# Fitting a nanobody to a Clostridia DUF3006 protein

This site on a DUF3006 domain-containing protein from Clostridia poses a mixed chemical problem. Leucines and arginines share a helical surface, next to strands and loops rich in acidic residues. A binder has to cover oily side chains while leaving their charged neighbours either water or a polar partner.

Target sequence: MKSIDRFEGDIAIIDDDGKLYGMRRDMLPSDAAEGDIIAADEHGNITIQKEATDAWRLSLRQRLMLLSDESKRD

Starting nanobody: QVQLQESGGGLVQAGGSLRLSCAASGTIFIPKATGWYRQAPGKERELVAGIGKFGETFYADSVKSRFTISRDNAKNTVYLQMNSLKPEDTAVYYCAAIIGFYSEPAYWGQGTQVTVSS

The two are predicted to dock like this:
Amino acid sequence: MKSIDRFEGDIAIIDDDGKLYGMRRDMLPSDAAEGDIIAADEHGNITIQKEATDAWRLSLRQRLMLLSDESKRD
Amino acid sequence: QVQLQESGGGLVQAGGSLRLSCAASGTIFIPKATGWYRQAPGKERELVAGIGKFGETFYADSVKSRFTISRDNAKNTVYLQMNSLKPEDTAVYYCAAIIGFYSEPAYWGQGTQVTVSS
Repeated sequence: MKSIDRFEGDIAIIDDDGKLYGMRRDMLPSDAAEGDIIAADEHGNITIQKEATDAWRLSLRQRLMLLSDESKRD
Repeated sequence: QVQLQESGGGLVQAGGSLRLSCAASGTIFIPKATGWYRQAPGKERELVAGIGKFGETFYADSVKSRFTISRDNAKNTVYLQMNSLKPEDTAVYYCAAIIGFYSEPAYWGQGTQVTVSS
């Protein structure tokens, strides 16, 4: 899963599951924002995965609660 | 690799305040989410507050309005400001962080003791 970590001028820093790399900002949709989940379509165009982005943000509390449960198992 | 270190714990009188810090080292990444947890003797560890990389926050009902979670991206540090402390807040406080969306393991700090005397 890839997301936009931050913008640095004309460069977007992309987070690919913990691995950072740079991409030109103009390769992203004009409405792209930091924290958006992105994907390439079959033609290589970058799209914003709005539903995935919204779902991740809504699930944040549950993800942190799962960490507490996992620590008890260990 | 990633190391989390809690600090700021200690002994404080009821009604007092403390600020806990959770500093991340070994990475330049801001975690996708960071949580503060606490565990009192004889109780299960519970999530107290959480903050997402892009500003999302939430709190356990028992600490809402008294505790504030925040983050300083330049220092890669998450804070828990604890006001109006009660003896019931006495616990070991831990921070934990999620670096990735799905495949990354969580990282935990060692814990810091907070003791609130009456």

All structures and changes in binding described here are predicted by computer, and none has been measured. Numbering runs sequentially along each chain rather than by an antibody scheme. Target residues are marked as such, and all others belong to the nanobody. Each candidate is made from the running best, initially the starting nanobody.

## CDR3 and its neighbouring loops

What does Y102T do to a CDR3 tyrosine that rests against target M1? Predicted affinity holds level, and the mutation is not kept. Threonine only grazes target R63, so the ring's contact seems dispensable here.

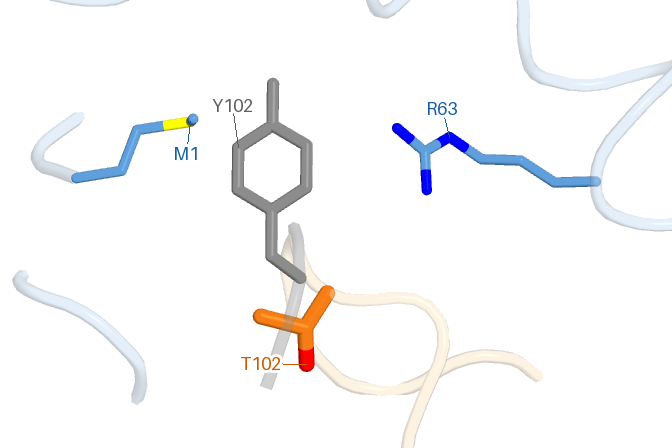
Y102T near target M1 and R63, with the old side chain gray, the new one orange and target residues blue. Dashes in these pictures mark polar contacts in a single prediction; only those that persist from model to model count as bonds in the text.

F101 lies against target M1, S3, I37 and W56, and its backbone hydrogen-bonds to target R63. How does F101L fare? Predicted affinity falls. The candidate cannot be placed reliably, but leucine may be too small to replace the broad ring.

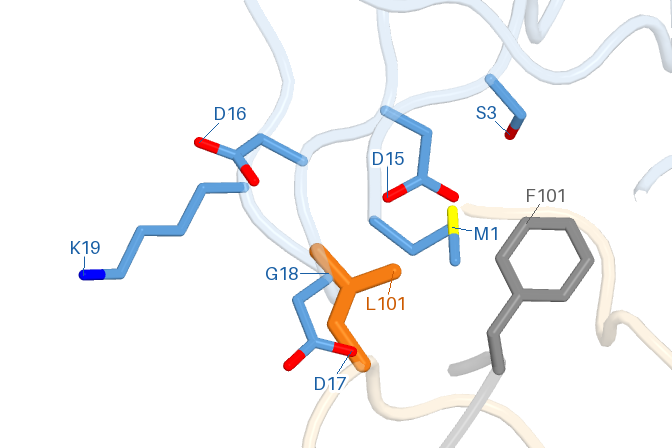
F101L laid onto the earlier pose, near target M1, S3 and D15.

What about I28T/G52M/F101Y, where I28 touches target L20, G52 skims target L60, and F101 sits as just described? Predicted affinity rises, and all three mutations enter the running best. T28 has no steady contact, M52 reaches target L60 and R61, and Y101 hydrogen-bonds to target S3 and D15 while still touching target M1 and W56. Added packing and a well-placed hydroxyl could both help, but their effects are not separated.

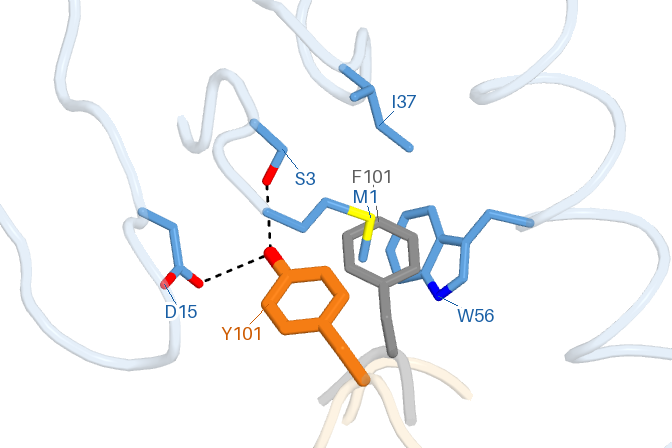
F101Y among target M1, S3, D15, I37 and W56.

F58 covers target R61 and L64, A96 brushes target L67, and Y102 now hydrogen-bonds to target D17 and R63. What follows from F58S/A96G/Y102K? Predicted affinity falls steeply, and no dependable pose emerges. Removing the F58 ring from the helix is one plausible cause among the three.

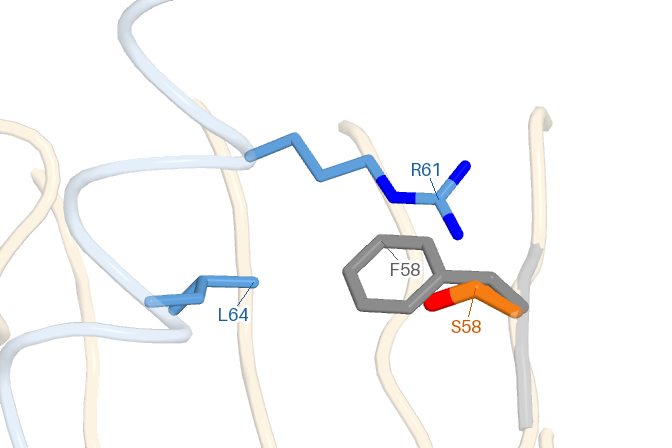
F58S laid onto the earlier pose, beside target R61 and L64.

## CDR1 between strand and helix

F29 contacts target L20, while A33 meets target L64 and T34 barely reaches it. How does F29Y/A33W/T34V compare? It lowers predicted affinity. Y29 and W33 keep the same partners, V34 has none, and L47 loses target L64. The bulky tryptophan may displace its neighbours, though it is not tested alone.

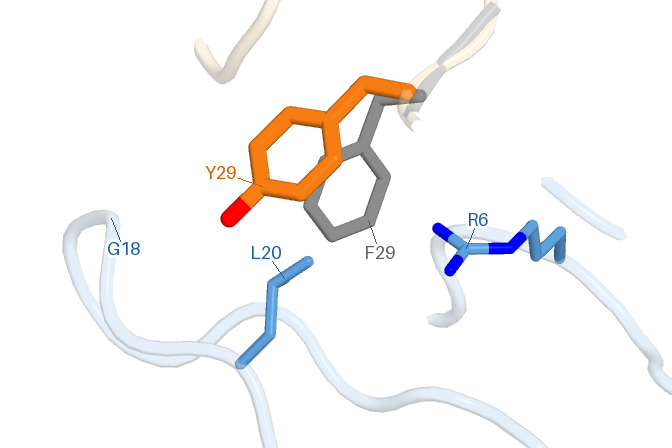
F29Y near target R6, G18 and L20, with the old binder laid onto the new pose.

What if F29L alone replaces the ring on target L20? Predicted affinity is essentially unchanged, and F29 stays. Leucine keeps that contact, which apparently does not require an aromatic side chain.

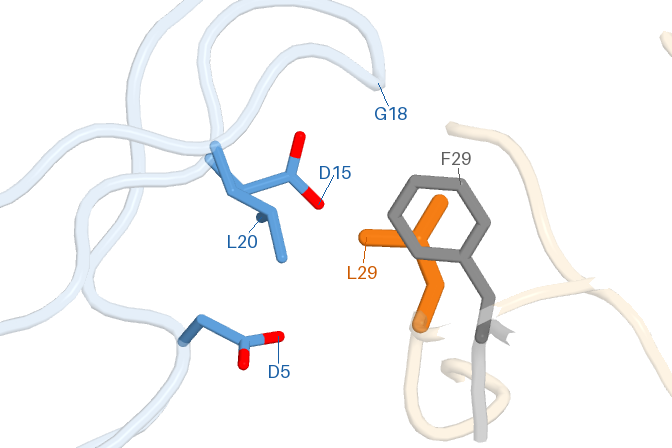
F29L near target D15, G18 and L20.

K32 forms a salt bridge with target D15 and lies along target W56 and L60. With A33 on target L64 and Y101 bonded to target S3 and D15, what does K32R/A33D/Y101F do? There is a large fall in predicted affinity, with no trustworthy pose. A carboxylate pressed against leucine is probably costly, and losing the tyrosine hydroxyl may add to that.

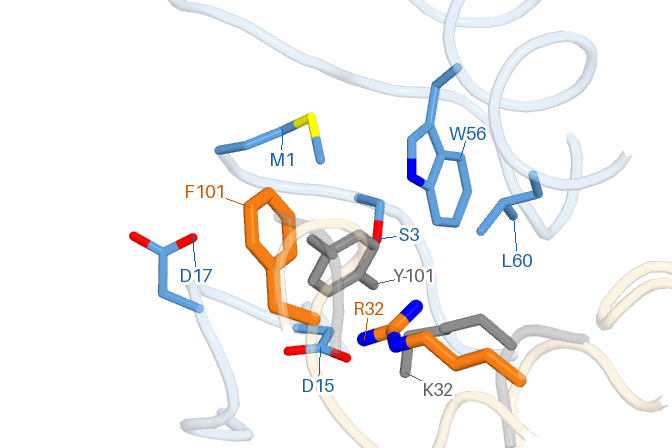
Y101F and K32R laid onto the earlier pose, near target S3, D15, W56 and L60.

## CDR2 and the edge of CDR3

T34 grazes target L64, F54 lies against target D5, E34, G35 and W56, and F58 covers target R61 and L64. Where does T34P/F54Y/F58Y lead? Modelled affinity falls. P34 remains peripheral, while Y54 moves to target R57 and Y58 to target M65. The hydroxyls may unseat both rings, or proline may strain the backbone.

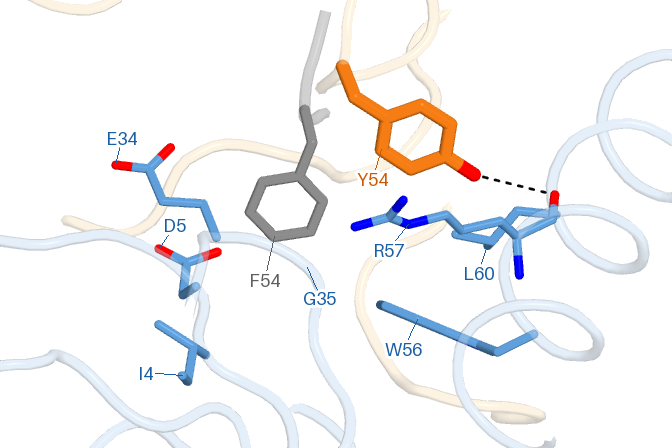
F54Y among target D5, E34, G35, W56 and R57.

What happens when F54N puts a small amide in place of that same ring? Predicted affinity rises sharply, and this candidate becomes the running best. N54 touches target R57 and forms a backbone-to-backbone hydrogen bond with target E34. The backbones of T28 and I30 gain bonds to target R6 and D5, respectively, although K32 loses its salt bridge. Removing the ring probably lets both loops settle closer.

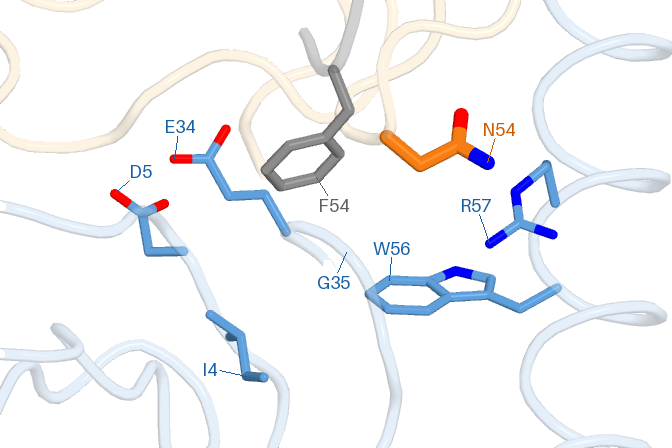
F54N among target D5, E34, G35, W56 and R57.

P105 only just reaches target R63, so what does an acid do there in P105E? Predicted affinity hardly moves, and proline is retained. Glutamate finds no steady partner, suggesting that a nearby opposite charge is not enough to make a salt bridge.

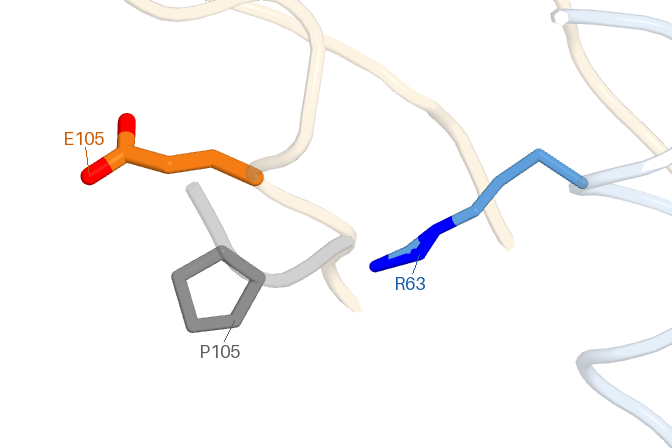
P105E near target R63.

How does N54Y affect the position now bonded to target E34 and touching target R57? It sends predicted affinity far down. Tyrosine lies against target E34, G35 and W56, much as phenylalanine does. The K32 salt bridge returns, but the T28 and I30 backbone bonds vanish, supporting the idea that a ring here obstructs a closer fit.

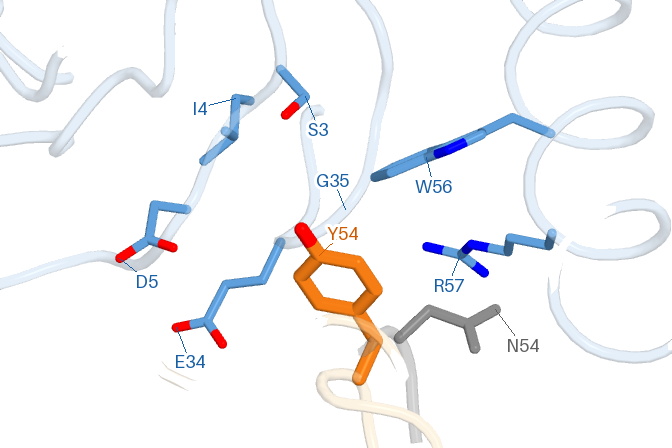
N54Y beside target E34, G35, W56 and R57.

## Charged contacts and the helical face

What comes of K32R, at a lysine stretched along target W56 and L60? Expected affinity stays about the same, so lysine remains. Arginine preserves both contacts and adds a salt bridge to target D15, whose benefit may be offset by the cost of shedding water.

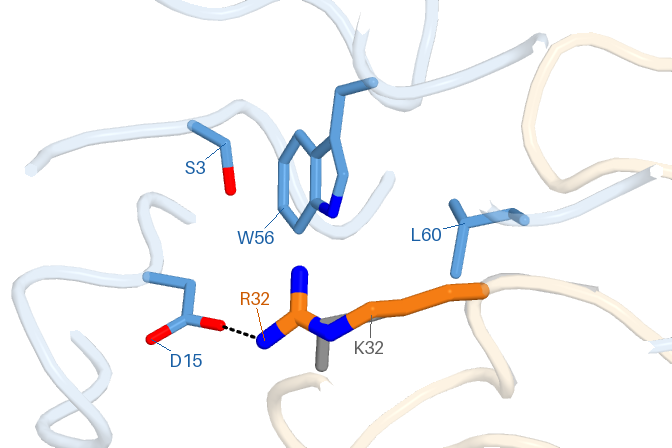
K32R with target D15, W56 and L60.

The nanobody's G35 makes only glancing contact with target L64. What is the effect of G35R? Predicted affinity falls a long way, and the candidate has no reliable placement. There is probably little room for a long, charged side chain beside this leucine.

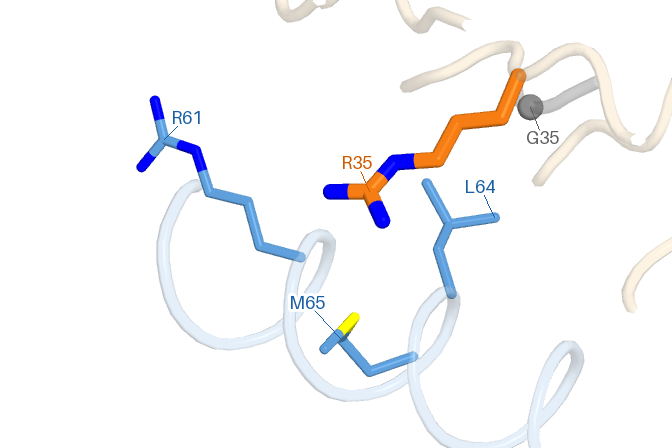
Nanobody mutation G35R near target R61, L64 and M65.

K53 pairs with the charge of target D5 and touches target E34 and G35. How does K53Y perform? The fall in predicted affinity is large. Tyrosine lies instead against target G35, W56, R57 and L60, and I30 loses its backbone bond. K32 takes over the salt bridge to target D5, but apparently cannot replace what K53 provides.

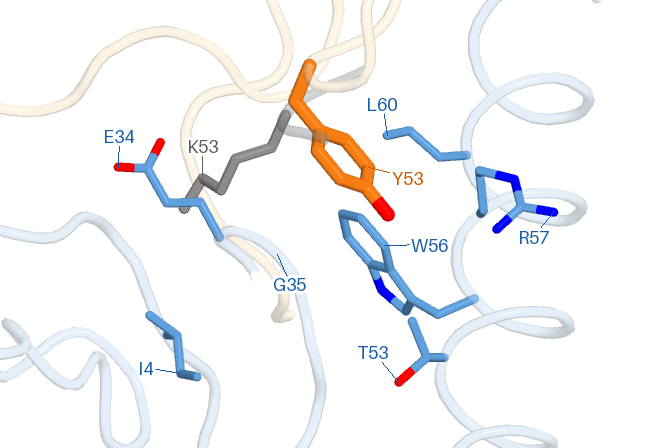
K53Y among target G35, W56, R57 and L60.

What does M52L change, where methionine spans target R57, L60 and R61? Predicted affinity is roughly steady, and methionine stays. Leucine keeps only target R57, so the full reach of methionine seems unnecessary.

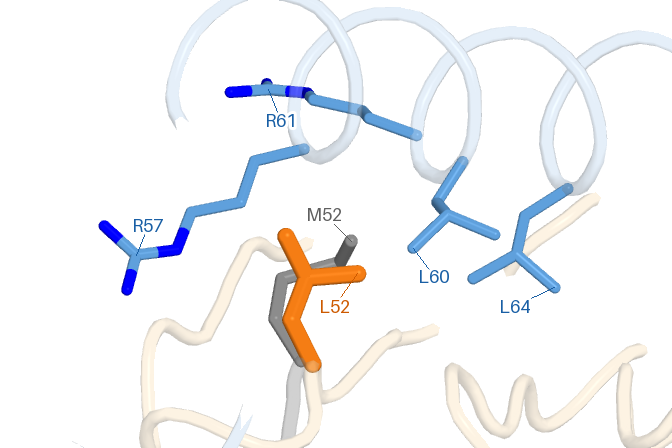
M52L beside target R57, L60 and R61.

I98 nestles among target L60, R63 and L64. What results from I98E? Predicted affinity falls. Glutamate makes a salt bridge with target R63 and still touches target L60, but both it and L47 lose target L64. The ion pair probably fails to repay placing a charge among leucines.

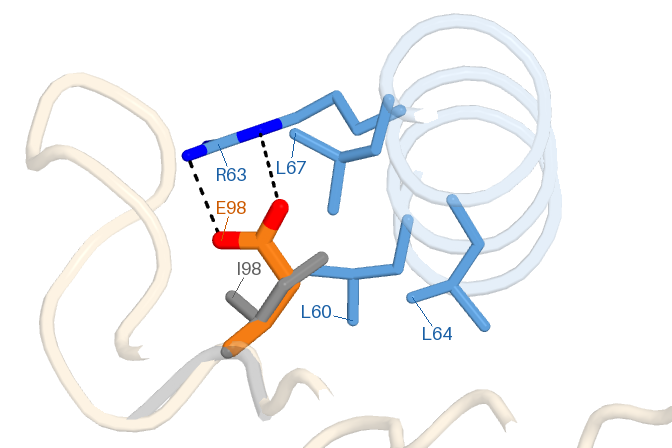
I98E among target L60, R63, L64 and L67.

## Contacts across the CDR loops

The T28 backbone bonds to target R6, M52 spans target R57, L60 and R61, and N54 meets target E34 and R57. How does T28I/M52A/N54Y turn out? Predicted affinity falls heavily. The pose shifts, I28 and A52 scarcely reach the target, and Y54 rests on target E34, G35 and W56. N54Y is already very costly alone, so the share of the other mutations is unclear.

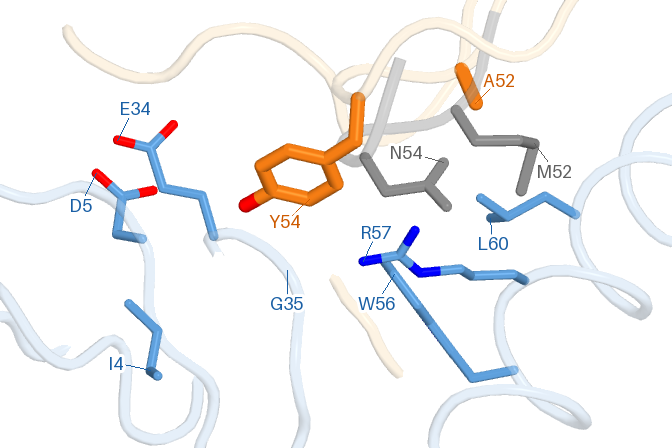
N54Y and M52A near target E34, G35, W56, R57 and L60.

With F29 now against target D15, G18 and L20, what does F29I bring? Predicted affinity rises, and the mutation joins the running best. Isoleucine keeps target G18 and L20, while K32 regains its salt bridge to target D15. Y101 trades a hydrogen bond to that aspartate for bonds to the backbone of target M1 and S3. The compact side chain may give its neighbours room to adjust. Leucine's neutral result comes from a design still carrying F54, so the two are not directly comparable.

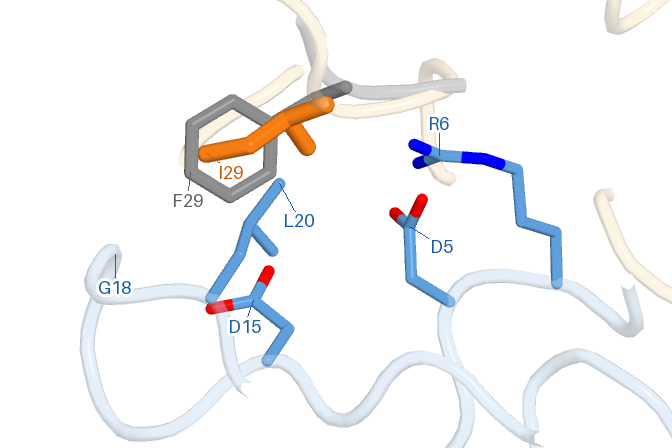
F29I near target D15, G18 and L20.

The nanobody's G35 and G50 both skim target L64, while Y101 bonds to target M1, S3 and D15 and touches target D17 and W56. What does G35F/G50S/Y101D do? It brings a steep fall in predicted affinity. F35 reaches target L64 and L67, S50 remains marginal, and D101 has no stable contact. Aspartate is probably repelled by the acidic patch, although crowding by F35 may contribute.

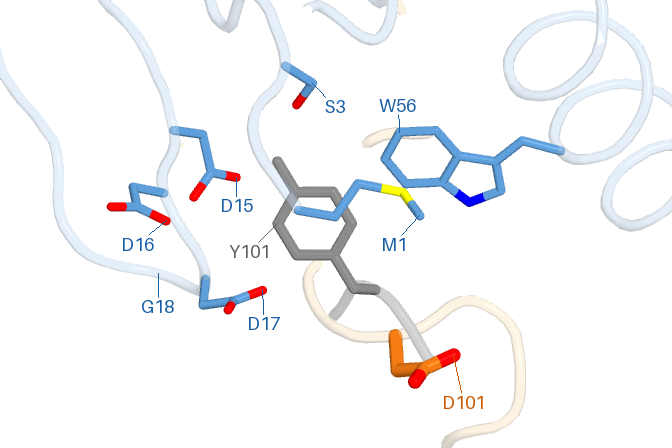
Y101D near target M1, S3, D15, D17 and W56.

## The whole interface

The overall best design carries I28T/F29I/G52M/F54N/F101Y, and its predicted affinity is far above that of the starting nanobody.

Final sequence: QVQLQESGGGLVQAGGSLRLSCAASGTTIIPKATGWYRQAPGKERELVAGIMKNGETFYADSVKSRFTISRDNAKNTVYLQMNSLKPEDTAVYYCAAIIGYYSEPAYWGQGTQVTVSS

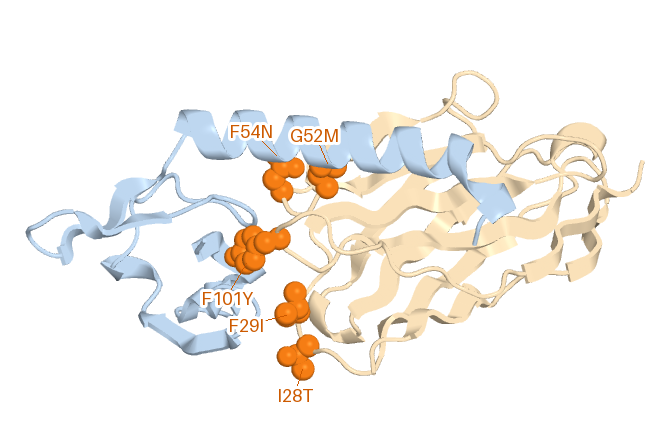
The final complex, with the target pale blue, the binder pale orange and side chains that differ from the start as orange spheres.

Along the target's helical face, the predictions favor hydrophobic cover. A33, L47, F58 and I98 surround target L64, and Y37, A106 and W108 meet target L67. Methionine or leucine serves at position 52, and lysine or arginine at 32.

Against the strands and loops, they favor K53 paired with target D5, a tyrosine at 101 that both packs and hydrogen-bonds, and a compact isoleucine at 29. The clearest single gain comes from a small, polar asparagine at 54, which appears to let the CDR1 backbone bond to target D5 and R6. Positions 102 and 105 look more forgiving.

The predictions disfavor a ring at 54, tyrosine at 53, leucine at 101 and charges among the helix's leucines, and they suggest keeping the nanobody's G35 small. On this surface, a close fit appears to count for more than an extra salt bridge.